# Fitting a helical minibinder to an NGF domain

How can a helix grip a surface built from strands and loops? A helix uses most of its backbone hydrogen bonds internally, so its side chains must do most of the work of covering nonpolar groups and finding partners for polar ones. Here an 89-residue minibinder faces that problem on an NGF domain-containing protein from Panagrolaimidae. All structures and binding effects are model predictions, and experiments might show something different.

Target: MTSTQCAIVVLSFALAGFGFPSADYRSFGQQSKEKVDACDQVAAWEEVTEARNVNGDIVRVAQNQESGPQIFYTVRCNSVGEMPCRGIQASISSRCETRLNAMAAIVEDETRSNGLRWDMIMVPGQCVCAEFLNNTLSIS

Starting binder: MSEEQIAQEVASMLYNMDKYIEGLKDDEISEENKKTFKKLKRKILKNINDPEKLKEELKKLKEFLKKIANSEEMKEMVEMVEKVLEYFN

Each step changes the reference, the best design so far, which at first is the starting binder.

## Step 1: Tyr20 to Phe

Binder Tyr20, in helix 1, rests against target Ile106 and Trp118. Does a change to Phe compromise recognition of the target?

Prediction: No, recognition is essentially unaffected. Phe keeps both contacts, suggesting that the hydroxyl adds little. The reference keeps Tyr.

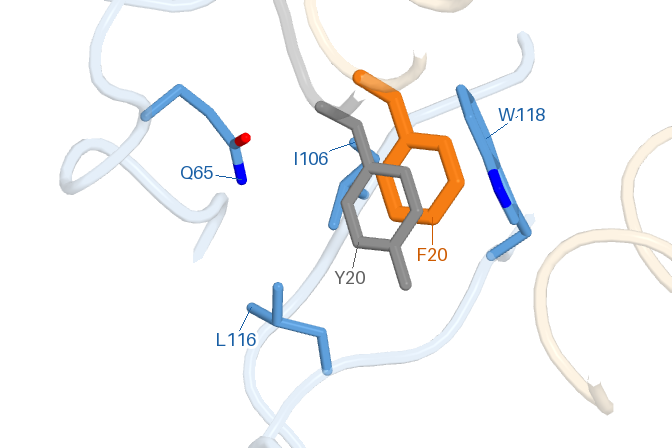
Tyr20 to Phe, with the old side chain gray, the new one orange, and target residues including Ile106 and Trp118 blue. In every panel, a dashed line is a polar contact in that particular model; a bond that most other predictions lack is treated as absent in the text.

## Step 2: Met17 to Gln

Met17, in helix 1, also touches target Trp118. What happens to affinity when Gln is introduced?

Prediction: Affinity falls, so Met stays. Gln still reaches Trp118, but binder Met80 no longer does. A polar amide probably suits this nonpolar cluster less well.

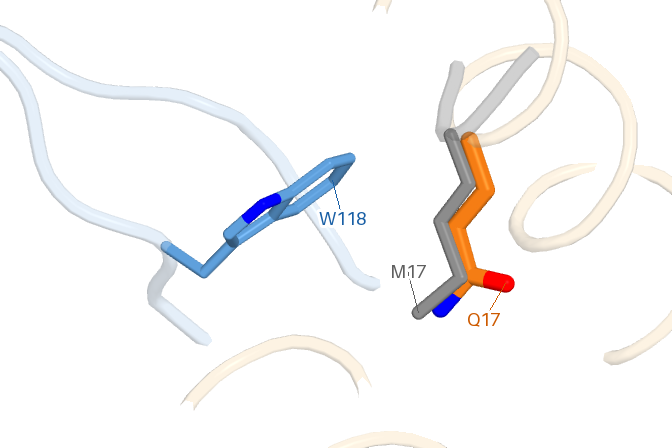
Met17 to Gln beside target Trp118.

## Step 3: Met13 to Tyr

Met13, in helix 1, lies against target Ala104. Would Tyr hurt how the binder sticks?

Prediction: Yes, it should hurt badly, and Met is kept. No reliable binding arrangement emerges, perhaps because a rigid ring cannot fit where a flexible chain does.

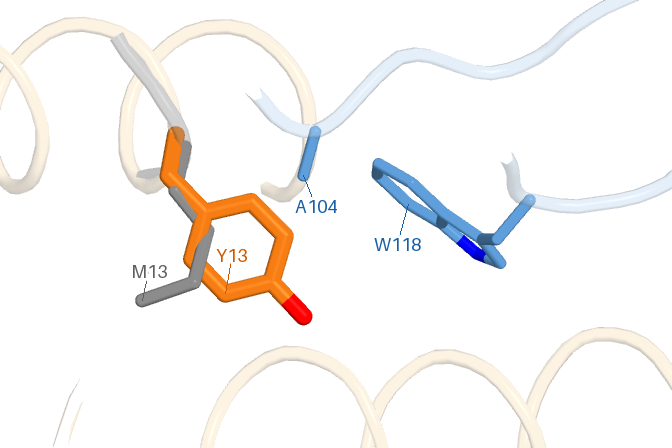
Met13 to Tyr near target Ala104 and Trp118.

## Step 4: Tyr20 to Pro

The Tyr20 ring covers target Ile106 and Trp118. In which direction does Pro push binding?

Prediction: Sharply downward, so Tyr remains. The binder cannot be placed with confidence. Proline removes the aromatic ring and, lacking a backbone NH, may also distort helix 1.

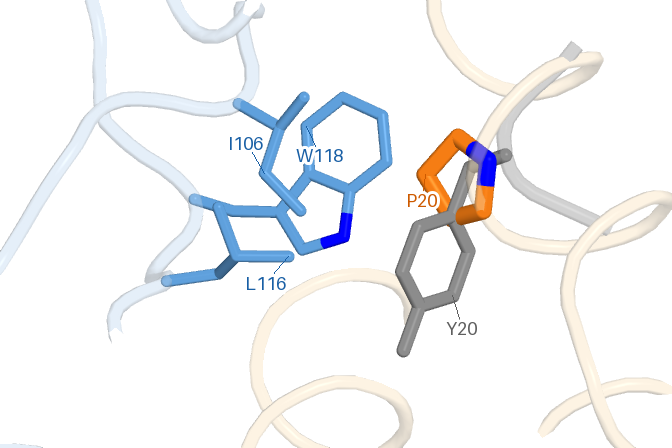
Tyr20 to Pro, overlaid on the reference pose, with target Ile106, Leu116 and Trp118.

## Step 5: Glu76 to Trp

Glu76, in helix 4, forms a salt bridge with target Arg112, touches Arg117 and Trp118, and hydrogen-bonds to the Trp118 backbone. Does Trp make the association less stable?

Prediction: Yes, far less stable, and Glu stays. The bound arrangement becomes uncertain, plausibly because a bulky, neutral indole cannot replace the carboxylate's polar links.

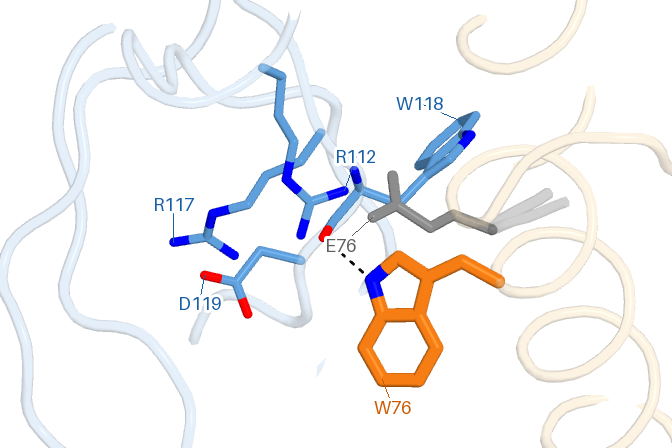
Glu76 to Trp near target Arg112, Arg117 and Trp118.

## Step 6: Ser12 to Asp

Ser12, in helix 1, touches target Phe72 and hydrogen-bonds to the Tyr73 backbone. Suppose Asp is swapped in. Is that an upgrade for binding?

Prediction: No, a downgrade, so Ser stays. Asp touches target Met103 instead. Binder Gln5 and Glu9 gain contacts around target Asn101 and Ala102, but binder Asn16 loses Gln70 and its bond to the Ile71 backbone. The larger, charged group probably fits poorly against the strand.

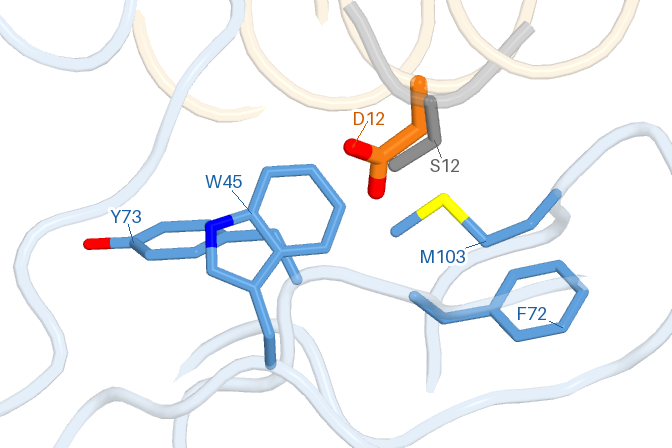
Ser12 to Asp among target Phe72, Tyr73 and Met103.

## Step 7: Glu3 to Gln

Glu3, early in helix 1, has no lasting target contact. Does Gln compromise recognition?

Prediction: No, recognition is much the same. Gln finds no steady partner either, so this charge seems unimportant. The reference keeps Glu.

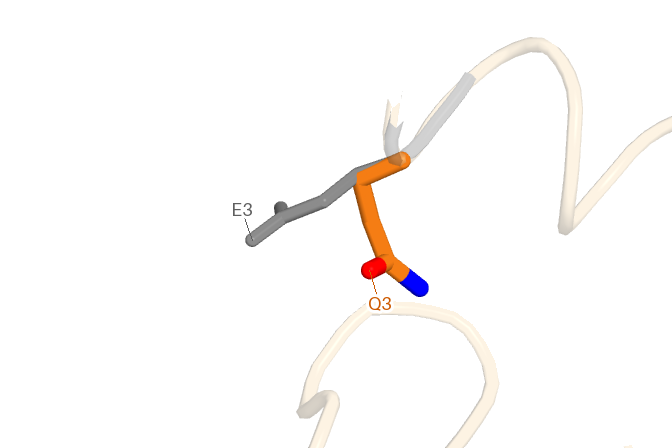
Glu3 to Gln, with no target residue close enough to draw.

## Step 8: Lys19 to Val

Lys19, in helix 1, lies against target Ser67 and Gly68. It hydrogen-bonds to the Ser67 backbone, and its own backbone bonds to Ser67. What happens to affinity with Val here?

Prediction: Affinity rises, and Val19 enters the reference. It keeps the bond from its own backbone and now touches target Gln65. A compact, uncharged side chain may settle more easily against this loop.

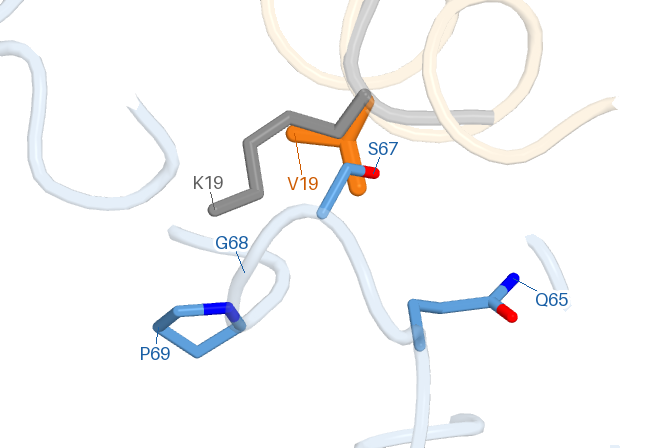
Lys19 to Val beside target Gln65, Ser67 and Gly68.

## Step 9: Asn49 to Val

Asn49 sits in a binder loop without a steady target partner. Would Val hurt binding?

Prediction: Yes, it is expected to hurt, so Asn stays. Val has no steady partner either, and the contacts do not explain the loss.

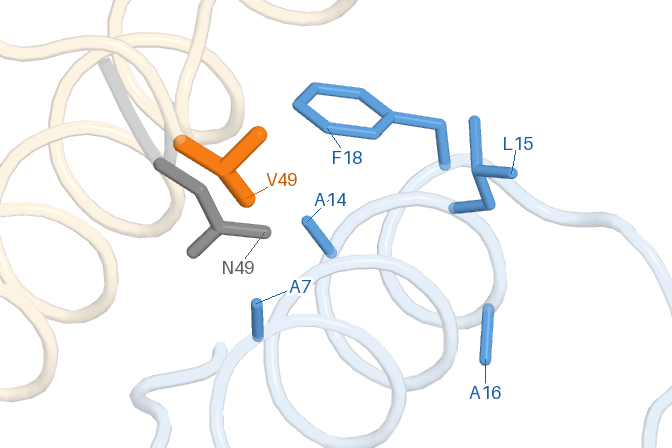
Asn49 to Val with target Ala14, Leu15 and Phe18.

## Step 10: Glu9 to Gln

Glu9, in helix 1, only grazes target Ala102, Met103 and Met120. In which direction does Gln push binding?

Prediction: Upward, and Gln9 joins Val19 in the reference. The binder shifts, and Gln meets Ala102 and hydrogen-bonds to its backbone. A neutral amide probably suits these nonpolar surroundings better than a charge.

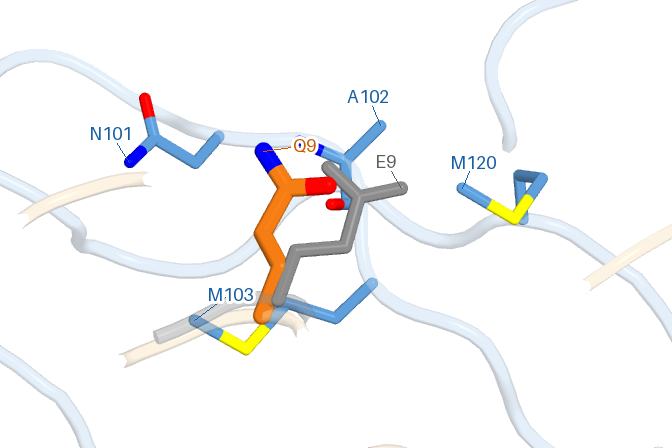
Glu9 to Gln near target Ala102, Met103 and Met120.

## Step 11: Val19 to Ala

Val19 hydrogen-bonds through its backbone to target Ser67. Does Ala make the association less stable?

Prediction: Yes, much less stable, so Val stays. Ala scarcely reaches Ser67, and binder Ala11 loses target Trp45, although binder Gln5 gains packing against Gln126. Since Ala offers the same backbone, Val's extra bulk may help position the helix.

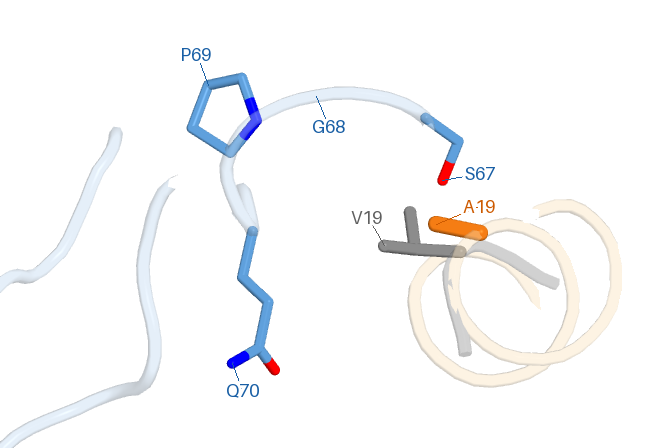
Val19 to Ala beside target Ser67 through Gln70.

## Step 12: Glu22 to Lys

Glu22, in helix 1, just brushes target Ser67. Suppose Lys takes its place. Is that an upgrade?

Prediction: No, more of a wash, and Glu stays. Lys leans on Ser67 and the binder shifts, but the sign of this charge seems to matter little.

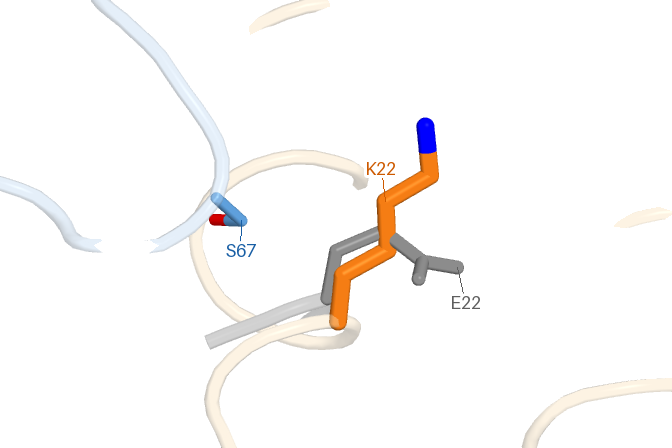
Glu22 to Lys beside target Ser67.

## Step 13: Tyr20 to Phe

With Gln9 and Val19 in place, Tyr20 still touches target Ile106 and Trp118. Does Phe compromise recognition in this setting?

Prediction: No, recognition is about equal, and Tyr is retained. Binder Glu73 loses its bond to target Asn114, and Glu76 its contact with Arg117. Phe keeps both ring contacts, which apparently suffices.

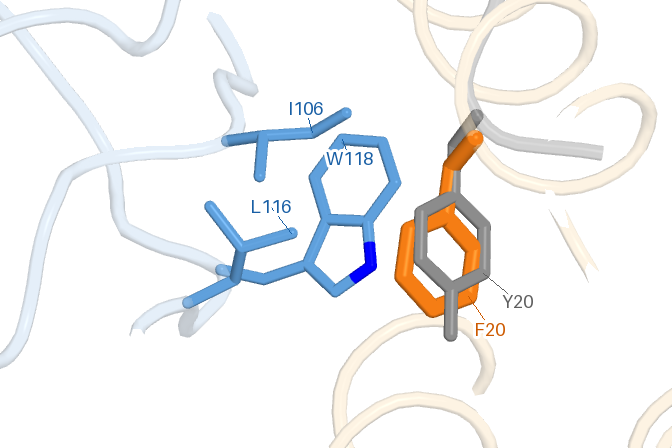
Tyr20 to Phe with target Ile106, Leu116 and Trp118.

## Step 14: Tyr20 to Arg

Tyr20's target partners, Ile106 and Trp118, are largely nonpolar. What happens to affinity when Arg is introduced?

Prediction: Affinity falls steeply, so Tyr stays. No trustworthy complex emerges. Arginine can stack on tryptophan, but burying its charge here probably costs too much.

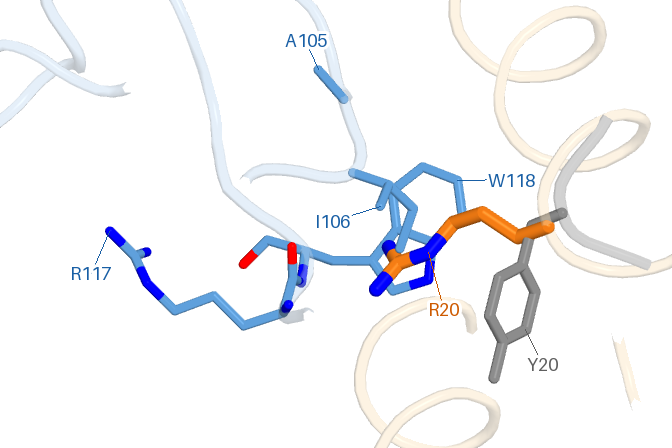
Tyr20 to Arg, overlaid on the reference pose, near target Ile106, Arg117 and Trp118.

## Step 15: Gln8 to Asn and Lys83 to Ile

Gln8, in helix 1, touches target Tyr73, while Lys83, in helix 4, grazes target Met120. Would Asn8 and Ile83 together hurt how the binder sticks?

Prediction: No, they should help, and both enter the reference. Asn8 keeps Tyr73 and hydrogen-bonds to target Tyr25 through side chain and backbone, while Ile83 settles against Met120. Binder Ala7 gains target Tyr25 and Arg26, and binder Tyr15 gains target Phe20, though Gln9 loses its Ala102 bond. The new bonds or the nonpolar packing could be responsible, and neither change can be credited alone.

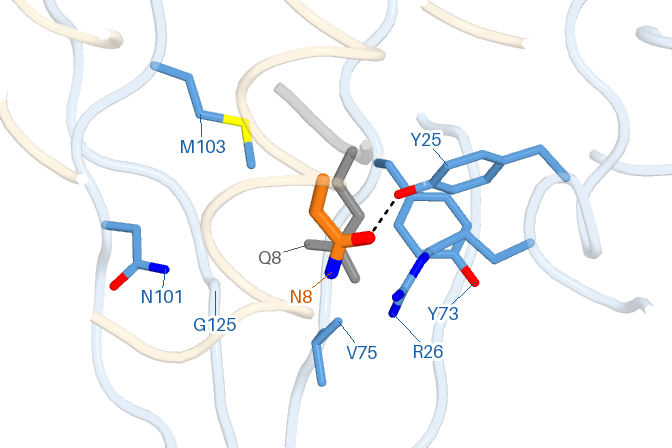
Gln8 to Asn among target Tyr25, Arg26 and Tyr73.

## Step 16: Glu22 to Thr

Glu22 still makes only glancing contact with target Ser67. In which direction does Thr push binding?

Prediction: Nowhere much, and Glu stays. Thr rests on Ser67 while binder Tyr15 loses target Phe20. As with Lys, closer contact here seems to add little.

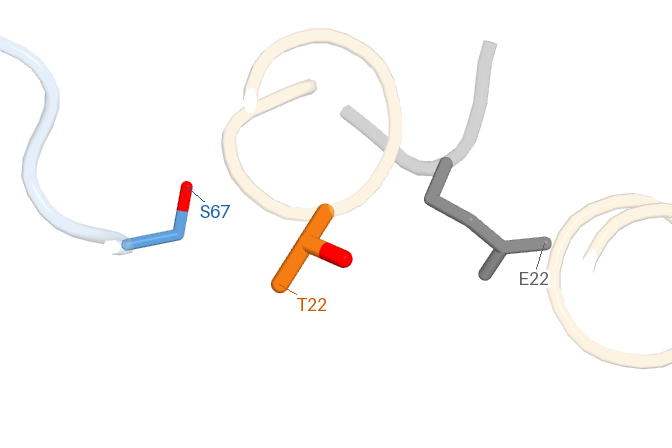
Glu22 to Thr beside target Ser67.

## Step 17: Tyr20 to Arg

In the reference carrying Asn8 and Ile83, Tyr20 remains against target Ile106 and Trp118. Does Arg make this association less stable?

Prediction: Yes, far less stable, and Tyr stays. Placement is again uncertain, suggesting that gains elsewhere cannot offset trading this ring for a charge.

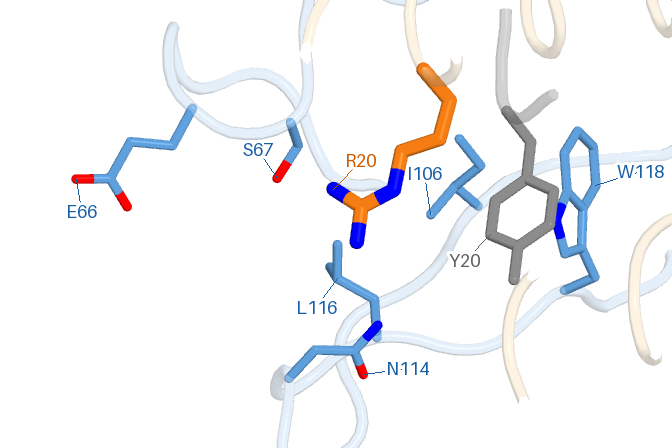
Tyr20 to Arg, overlaid on the reference pose, near target Ile106, Leu116 and Trp118.

## The resulting design

The best design combines Gln8 to Asn, Glu9 to Gln, Lys19 to Val and Lys83 to Ile. It is predicted to bind far better than the start, with a confidently modelled interface.

Final binder: MSEEQIANQVASMLYNMDVYIEGLKDDEISEENKKTFKKLKRKILKNINDPEKLKEELKKLKEFLKKIANSEEMKEMVEMVEIVLEYFN

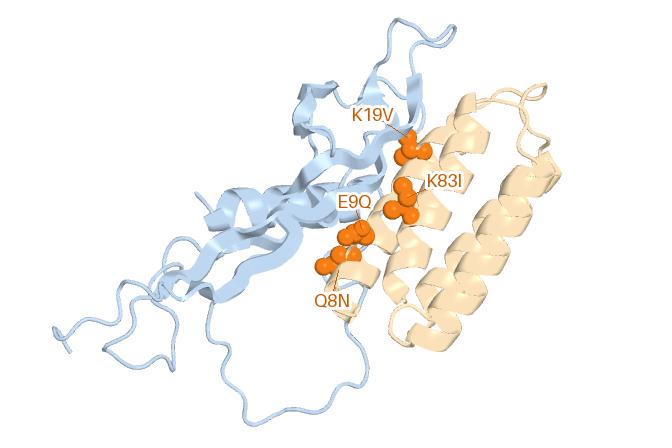
The final complex, with the target pale blue, the binder pale orange and the changed side chains as orange spheres.

## What this target wants

The predictions favor a nonpolar cluster over target Trp118, Ile106, Ala104 and Met120. The binder supplies an aromatic ring at 20, either Tyr or Phe, and methionines at 13, 17, 77 and 80. Alongside, binder Glu73 and Glu76 pair with target Arg112. Positions 73, 77 and 80 are supported by modelled contacts alone.

Along helix 1, the favored design bonds to the target backbone through small Ser12 and through Asn16, with neutral Gln at 9 and branched Val at 19. Asn8 and Ile83 are favored as a pair. Loop residue Asn49, which ends up touching target Arg26 and Phe28, is preferred over Val, while positions 3 and 22 tolerate the changes tried.

The predictions argue most strongly against Pro or Arg at 20, Tyr at 13, Trp at 76 and Ala at 19, and they also disfavor a polar amide at 17 and a negative charge at 12.